Student: The target is a DUF3601 domain-containing protein from a Gammaproteobacteria bacterium.

Target sequence: MFNKRRNKPMTNRKLMSEYYKPDGGVAKIYQVVNNLDERDAYYSIVYKDKDGVRIGTEDFPYKSIHYVEDAAENWTLGIKQLLHS

Starting nanobody, numbered sequentially along the chain: QVQLVESGGGLVQAGDSLRLACAASGITSSLNSMGWFRQAPGKEREYIARIFVDSGNTYYADSVKGRYTISRDNAKNTAYLQMNSLKPEDTANYYCAASSRRGFSVSERFYNYWGQGTQVTVSS

Predicted starting complex, target first:
Amino acid sequence: MFNKRRNKPMTNRKLMSEYYKPDGGVAKIYQVVNNLDERDAYYSIVYKDKDGVRIGTEDFPYKSIHYVEDAAENWTLGIKQLLHS
Amino acid sequence: QVQLVESGGGLVQAGDSLRLACAASGITSSLNSMGWFRQAPGKEREYIARIFVDSGNTYYADSVKGRYTISRDNAKNTAYLQMNSLKPEDTANYYCAASSRRGFSVSERFYNYWGQGTQVTVSS
Repeated sequence: MFNKRRNKPMTNRKLMSEYYKPDGGVAKIYQVVNNLDERDAYYSIVYKDKDGVRIGTEDFPYKSIHYVEDAAENWTLGIKQLLHS
Repeated sequence: QVQLVESGGGLVQAGDSLRLACAASGITSSLNSMGWFRQAPGKEREYIARIFVDSGNTYYADSVKGRYTISRDNAKNTAYLQMNSLKPEDTANYYCAASSRRGFSVSERFYNYWGQGTQVTVSS
């Protein structure tokens, strides 16, 4: 009974929000739920440029949806910059 | 300076269909998206669907995907929510919402304008 689906590689990713720059760049906020347990969930932002190319991803463990939406909005306003890795 | 008025709610039986309308008036050229939320008794308001004014692109919450269709009549500045295969758990007050922001959010704070709601009751 212990081994059922504990490591299933399900990308249980729910799109929560999309924040757009004027030029068409977008920050997409997802709730990532591992093992179908929301207590094991976190928010992630996928950033794409105006051509749809992914230019960054940022994970926000232990942050509220409001914190993460503020981060996405700040990026669309030019207040927040992405750190290159 | 946008007013939203919902209509079309009512009492129906499980399995029935119902079409809600949301008429926008005022400075509607500023709107980028229109959408629908619902609130069942004792629960938080839940995002269900949105449509982008310019492109017509739609998005649905998983709870209603496949059963609900959002559409818009651009000439009338009116959004519609077609609800099919209704279930008792769809019973809620349905709110139209609109935003001047590009994009969408499941969070209510994204939306600048709200209607007063229309009640949908689905009996078994």

Tutor: All structures and binding outcomes here are computed, and none is measured in an experiment.

Student: What does R102->P do in the binder's CDR3?

Tutor: Computed binding stays about level. Arginine only grazes the target's E18, Y20, K21 and P22, and proline still brushes E18 and Y20, so there seems little to lose. The starting design stays.

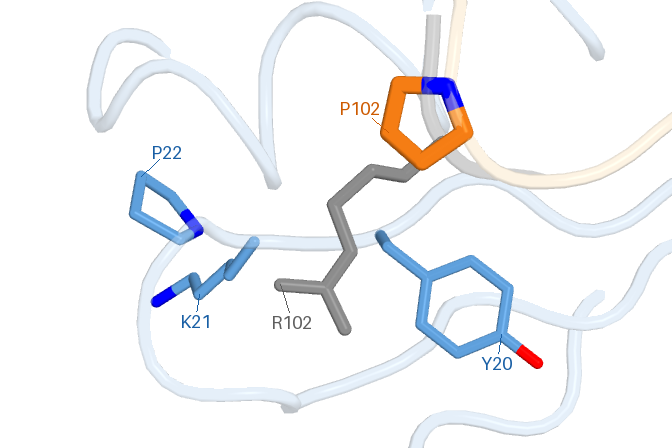
R102->P beside target Y20, K21 and P22, with the old side chain gray, the new one orange and target residues blue. These views use one predicted model apiece and draw its polar contacts as dashes; the text goes by what most predictions agree on, which may be fewer bonds.

Student: And S105->I, further along that loop?

Tutor: It is predicted to bind much more weakly. Serine hydrogen-bonds to E69 on a target helix, which isoleucine's bulkier, nonpolar side chain cannot do. The model finds no reliable placement for this variant, and we keep serine.

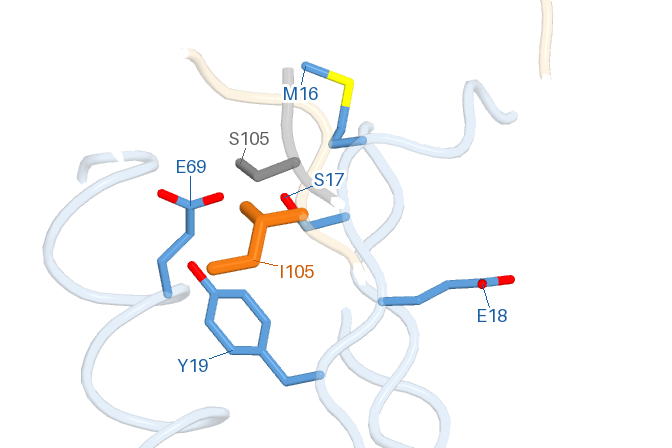
S105->I laid onto the earlier pose, near target S17 and E69.

Student: What about F104->Q?

Tutor: That variant is less likely to bind, by the model. F104 lies along the target strand from L15 to E18, with a backbone hydrogen bond to E18. Glutamine probably cannot replace the ring's broad surface, though its pose is too uncertain to tell. F104 stays.

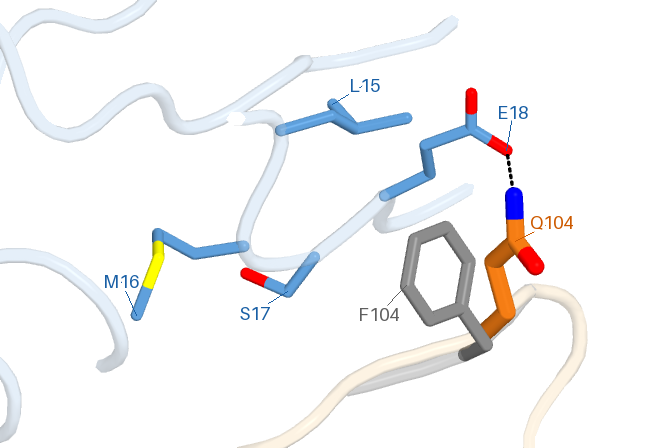
F104->Q beside target L15, M16, S17 and E18.

Student: How does G103->Y fare?

Tutor: Computed binding drops sharply. Glycine makes only glancing contact with the target's E18 and Y20, and the tyrosine variant has no dependable pose. The loop may need glycine's small size or backbone freedom here, so it is retained.

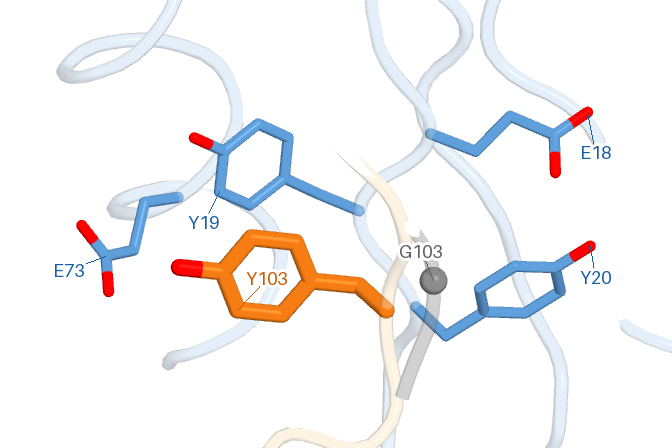
G103->Y laid onto the earlier pose, near target E18, Y19 and Y20.

Student: What happens with S105->G?

Tutor: It is expected to be a weaker binder, again without a trustworthy pose. Glycine adds no bulk but, like isoleucine, lacks the hydroxyl that reaches the target's E69. That suggests the hydrogen bond itself matters. The starting design is still the best design so far.

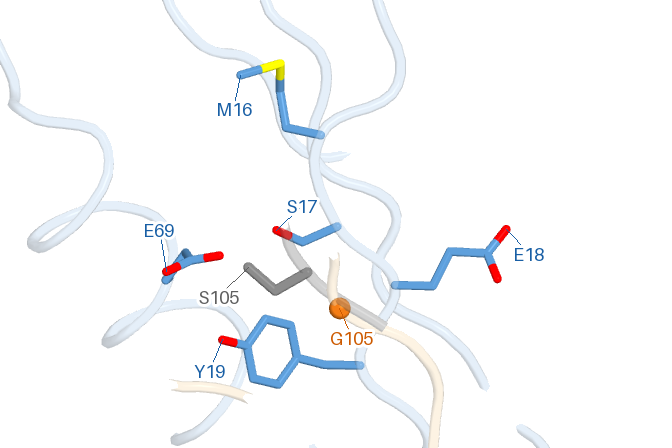
S105->G laid onto the earlier pose, near target S17 and E69.

Student: And R102->Y?

Tutor: This edit is predicted to strengthen binding. Where arginine skimmed the surface, tyrosine rests against the target's Y20, and the binder's R109 gains contact with target E69. Pairing aromatic side chains plausibly helps settle the loop. This becomes the best design so far.

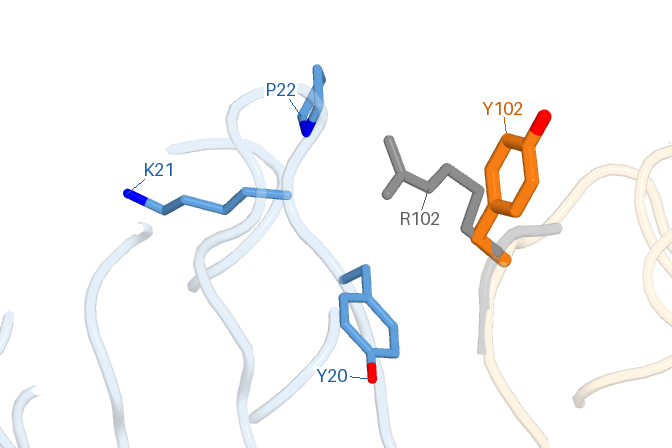
R102->Y beside target Y20, K21 and P22.

Student: With Y102 in place, what does G103->Y do?

Tutor: The variant is far less likely to bind, by the model. Glycine's light contact with target E18 and Y20 again gives way to an uncertain pose. Changing the neighbor does not appear to make room for a ring, and we keep G103.

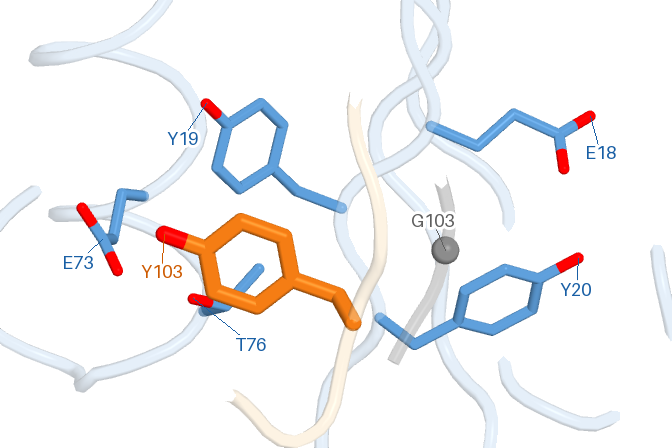
G103->Y laid onto the earlier pose, near target E18, Y19, Y20 and E73.

Student: What about S107->Y?

Tutor: Computed binding goes up. Serine hydrogen-bonded to the target's E69, whereas tyrosine lies against M16 on the strand and I65 and E69 on the helix. Covering the greasy methionine and isoleucine side chains probably outweighs the lost bond. Y107 joins Y102 in the best design so far.

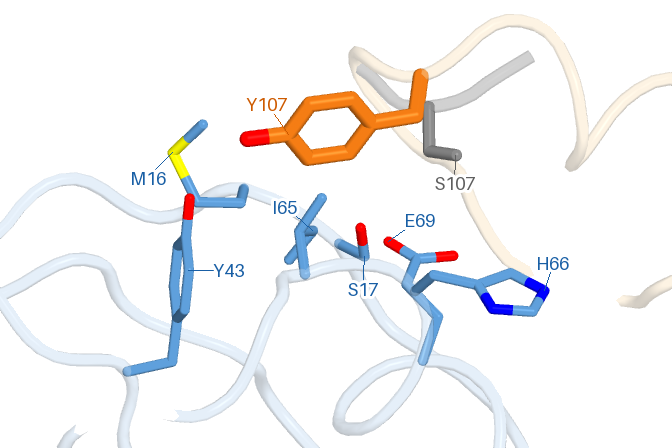
S107->Y near target M16, I65 and E69.

Student: And Y102->R, which restores the original residue?

Tutor: It is predicted to bind more tightly. With Y107 present, either residue at 102 makes a backbone hydrogen bond to the target's Y20, and with arginine the binder's R109 gains a hydrogen bond to target Y19. That may help, but the main lesson is that the preference at 102 depends on the rest of the loop. We carry forward R102 with Y107.

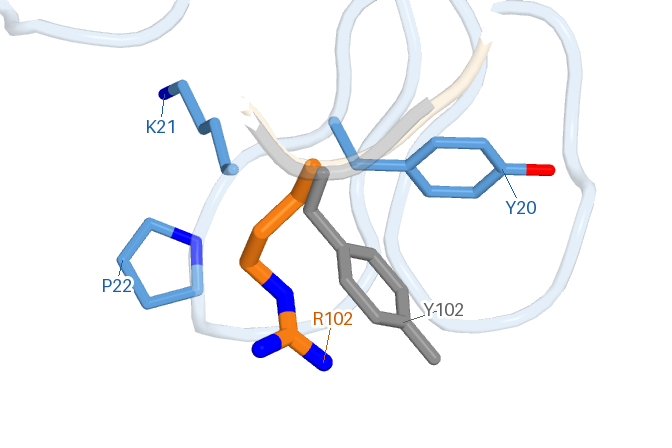
Y102->R beside target Y20, K21 and P22.

Student: How does V106->L compare?

Tutor: Predicted binding is essentially unchanged. Leucine keeps valine's backbone hydrogen bond and close contact with the target's M16, so either hydrophobic side chain seems to serve. The binder's F104 loses contact with M16, and its R109 loses a bond to target Y19 and packing against E69, at no evident cost. Valine stays.

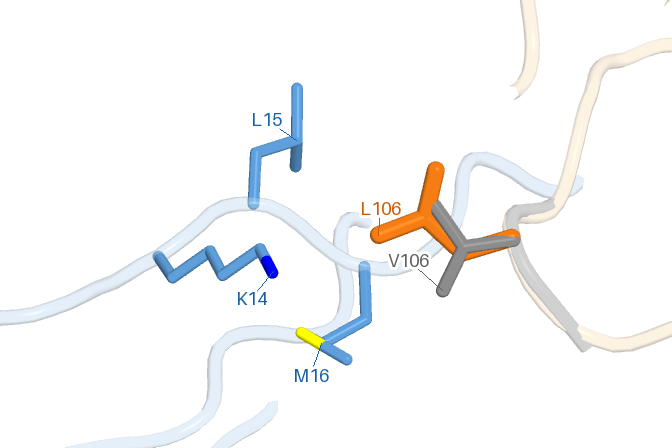
V106->L beside target K14, L15 and M16.

Student: And V106->D?

Tutor: That is expected to be a much weaker binder. Aspartate holds neither the backbone bond nor the packing with target M16. The binder's F104 also loses M16, and its R109 loses the bond to target Y19. Leucine shared those last losses, so the likelier cause is a charge beside methionine that undoes the local pairing. We keep V106.

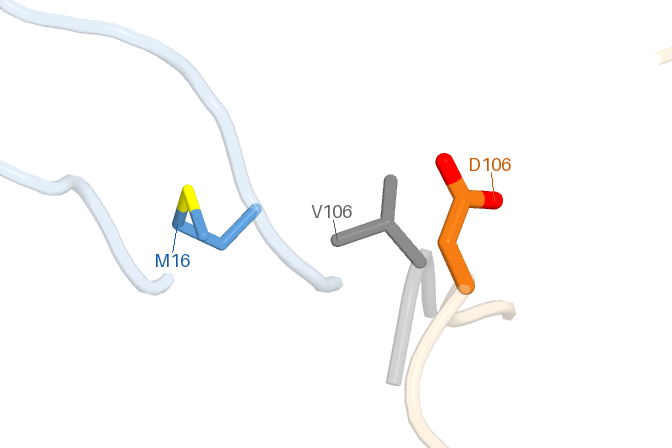
V106->D near target M16.

Student: What does F104->H do?

Tutor: The edit is predicted to weaken binding. Histidine keeps the backbone bond to target E18, lies against that residue and adds a hydrogen bond to it, while the binder's R102 gains contact with target P22. But phenylalanine's coverage of target L15, M16 and S17 is gone, and the new contacts apparently do not repay it. F104 remains.

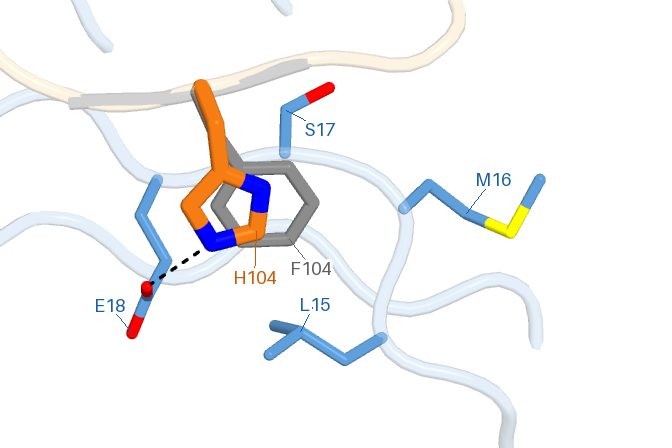
F104->H beside target L15, M16, S17 and E18.

Student: What about F104->M?

Tutor: Computed binding falls steeply, and the model cannot place the variant with confidence. Methionine is hydrophobic but flexible, with no flat face to lay along target L15 to E18. Taken with glutamine and histidine, this suggests a need for a broad, nonpolar ring, so phenylalanine stays.

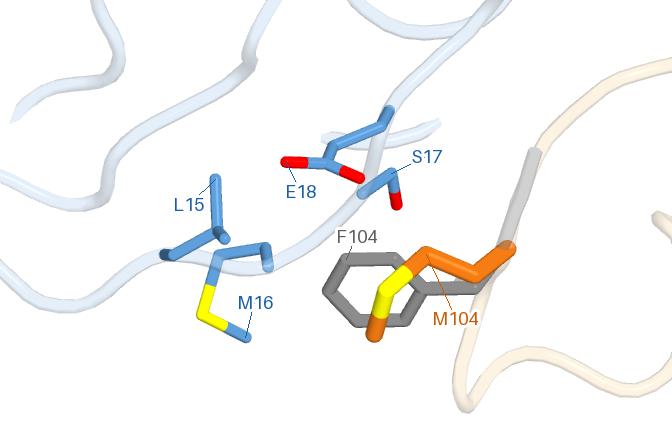
F104->M beside target L15, M16, S17 and E18.

Student: And Y107->K?

Tutor: It is predicted to bind far more weakly. Lysine still touches target E69 and forms salt bridges with D70 and E73, but abandons M16 and I65. The binder's R102 gains packing on target Y20, while R101, S105 and R109 lose contacts with target E73, S17 and Y19, respectively. Matching the helix's negative charge seems a poor trade for tyrosine's nonpolar contacts. We keep Y107.

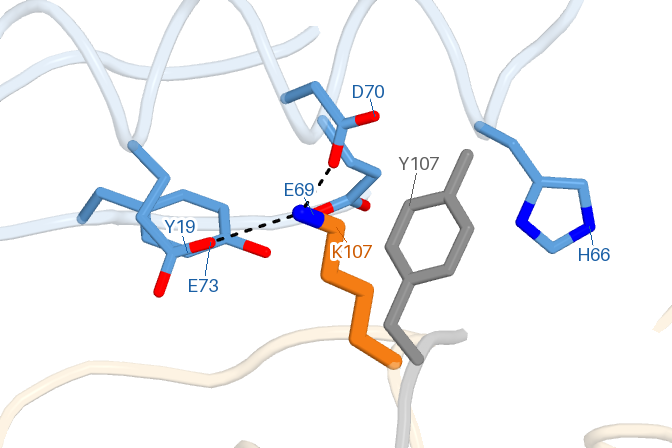
Y107->K near target E69, D70 and E73, with the old binder laid onto the new pose.

Student: What happens with S100->L?

Tutor: This variant is more likely to bind, by the model. Neither serine nor leucine makes lasting contact with the target. Elsewhere, the binder's R102 settles against target Y20, and R109 loses its bond to target Y19. The contacts do not explain the gain, though leucine might shape the loop from within. L100 joins Y107 in the best design so far.

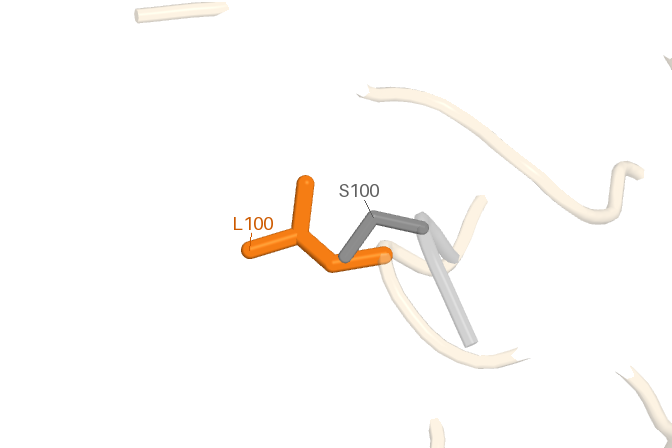
S100->L, with no target residue close enough to be drawn.

Student: How about R50->K, in CDR2?

Tutor: Computed binding goes down a long way. Arginine forms a salt bridge with the target's E18, whereas lysine makes no stable contact, and the binder's F52 loses its hold on target Y20. The charge is the same, so arginine's reach and forked tip probably matter. R50 is retained.

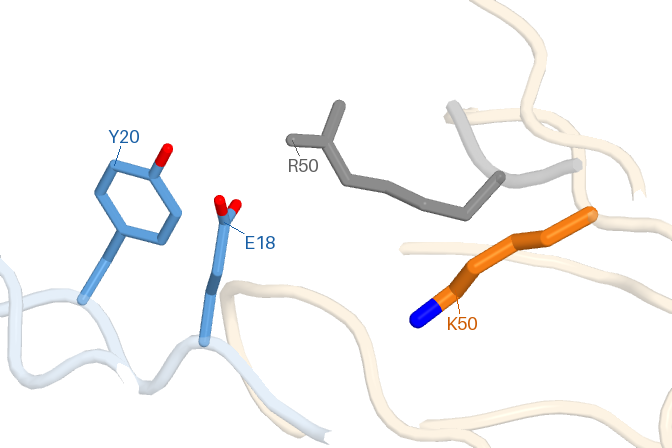
R50->K near target E18 and Y20.

Student: And G103->L?

Tutor: It is much less likely to bind, by the model. Glycine sits lightly by target E18 and Y20, and leucine, like tyrosine, leaves no credible pose. The trouble seems to extend beyond rings to bulk generally, or to losing glycine's flexibility. G103 stays.

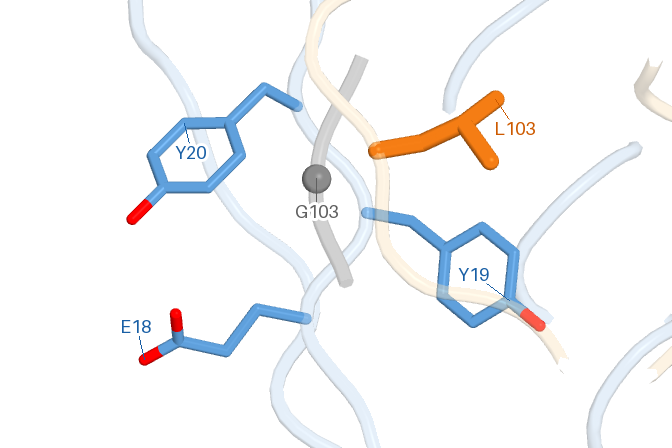
G103->L laid beside target E18, Y19 and Y20.

Student: What does R101->Q do?

Tutor: The edit is predicted to weaken binding greatly. Arginine lies against the target's Y19 and E73 and forms a salt bridge with E73. The shorter, neutral glutamine hardly reaches either, and the binder's R102 loses its backbone bond to target Y20. R101 therefore appears to anchor this stretch of the loop, and we keep it.

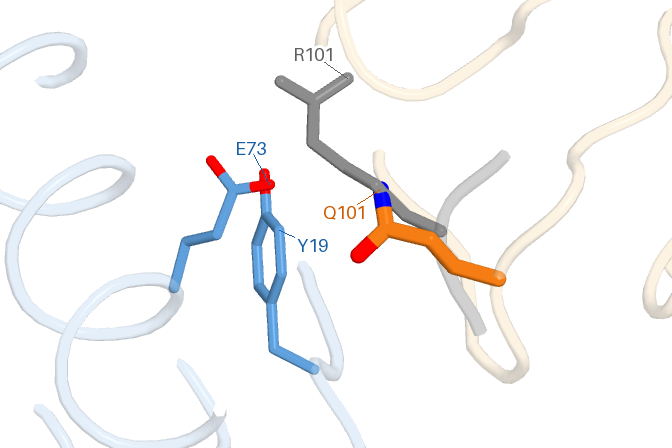
R101->Q near target Y19 and E73.

Student: Which design is best overall?

Tutor: The one carrying S100->L + S107->Y, with R102 back as it began. It is expected to be a much stronger binder than the starting design, and its interface is modelled with confidence.

Final sequence: QVQLVESGGGLVQAGDSLRLACAASGITSSLNSMGWFRQAPGKEREYIARIFVDSGNTYYADSVKGRYTISRDNAKNTAYLQMNSLKPEDTANYYCAASLRRGFSVYERFYNYWGQGTQVTVSS

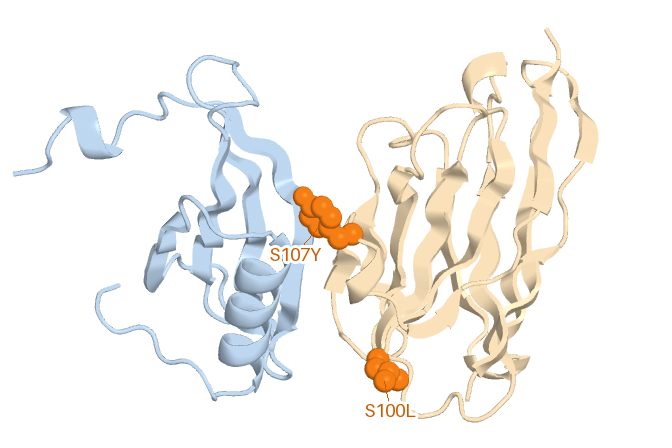
The whole final complex, with the target pale blue, the binder pale orange and side chains that differ from the start as orange spheres.

Student: So what does this target want from a binder?

Tutor: The predictions favor a CDR3 that pairs with the target's strand, through backbone hydrogen bonds from binder R102, F104 and V106 to target Y20, E18 and M16. Along that stretch, they favor glycine at 103, phenylalanine at 104, a small hydroxyl at 105 for target S17 and E69, and valine or leucine at 106. Tyrosine at 107 spans the strand and helix. Leucine at 100 helps for unclear reasons, and the choice at 102 depends on context.

They also favor arginine at binder positions 50 and 101, meeting target E18 and E73. The binder's R109 forms salt bridges with the acidic helix, and its F52 and F110 cover target Y20 and Y19, though no variant tests those positions.

The predictions argue against bulk at 103, replacing the ring at 104, removing the hydroxyl at 105, aspartate at 106, lysine at 107 or 50, and glutamine at 101. An added salt bridge or hydrogen bond is not predicted to make up for lost nonpolar contact around the target's M16.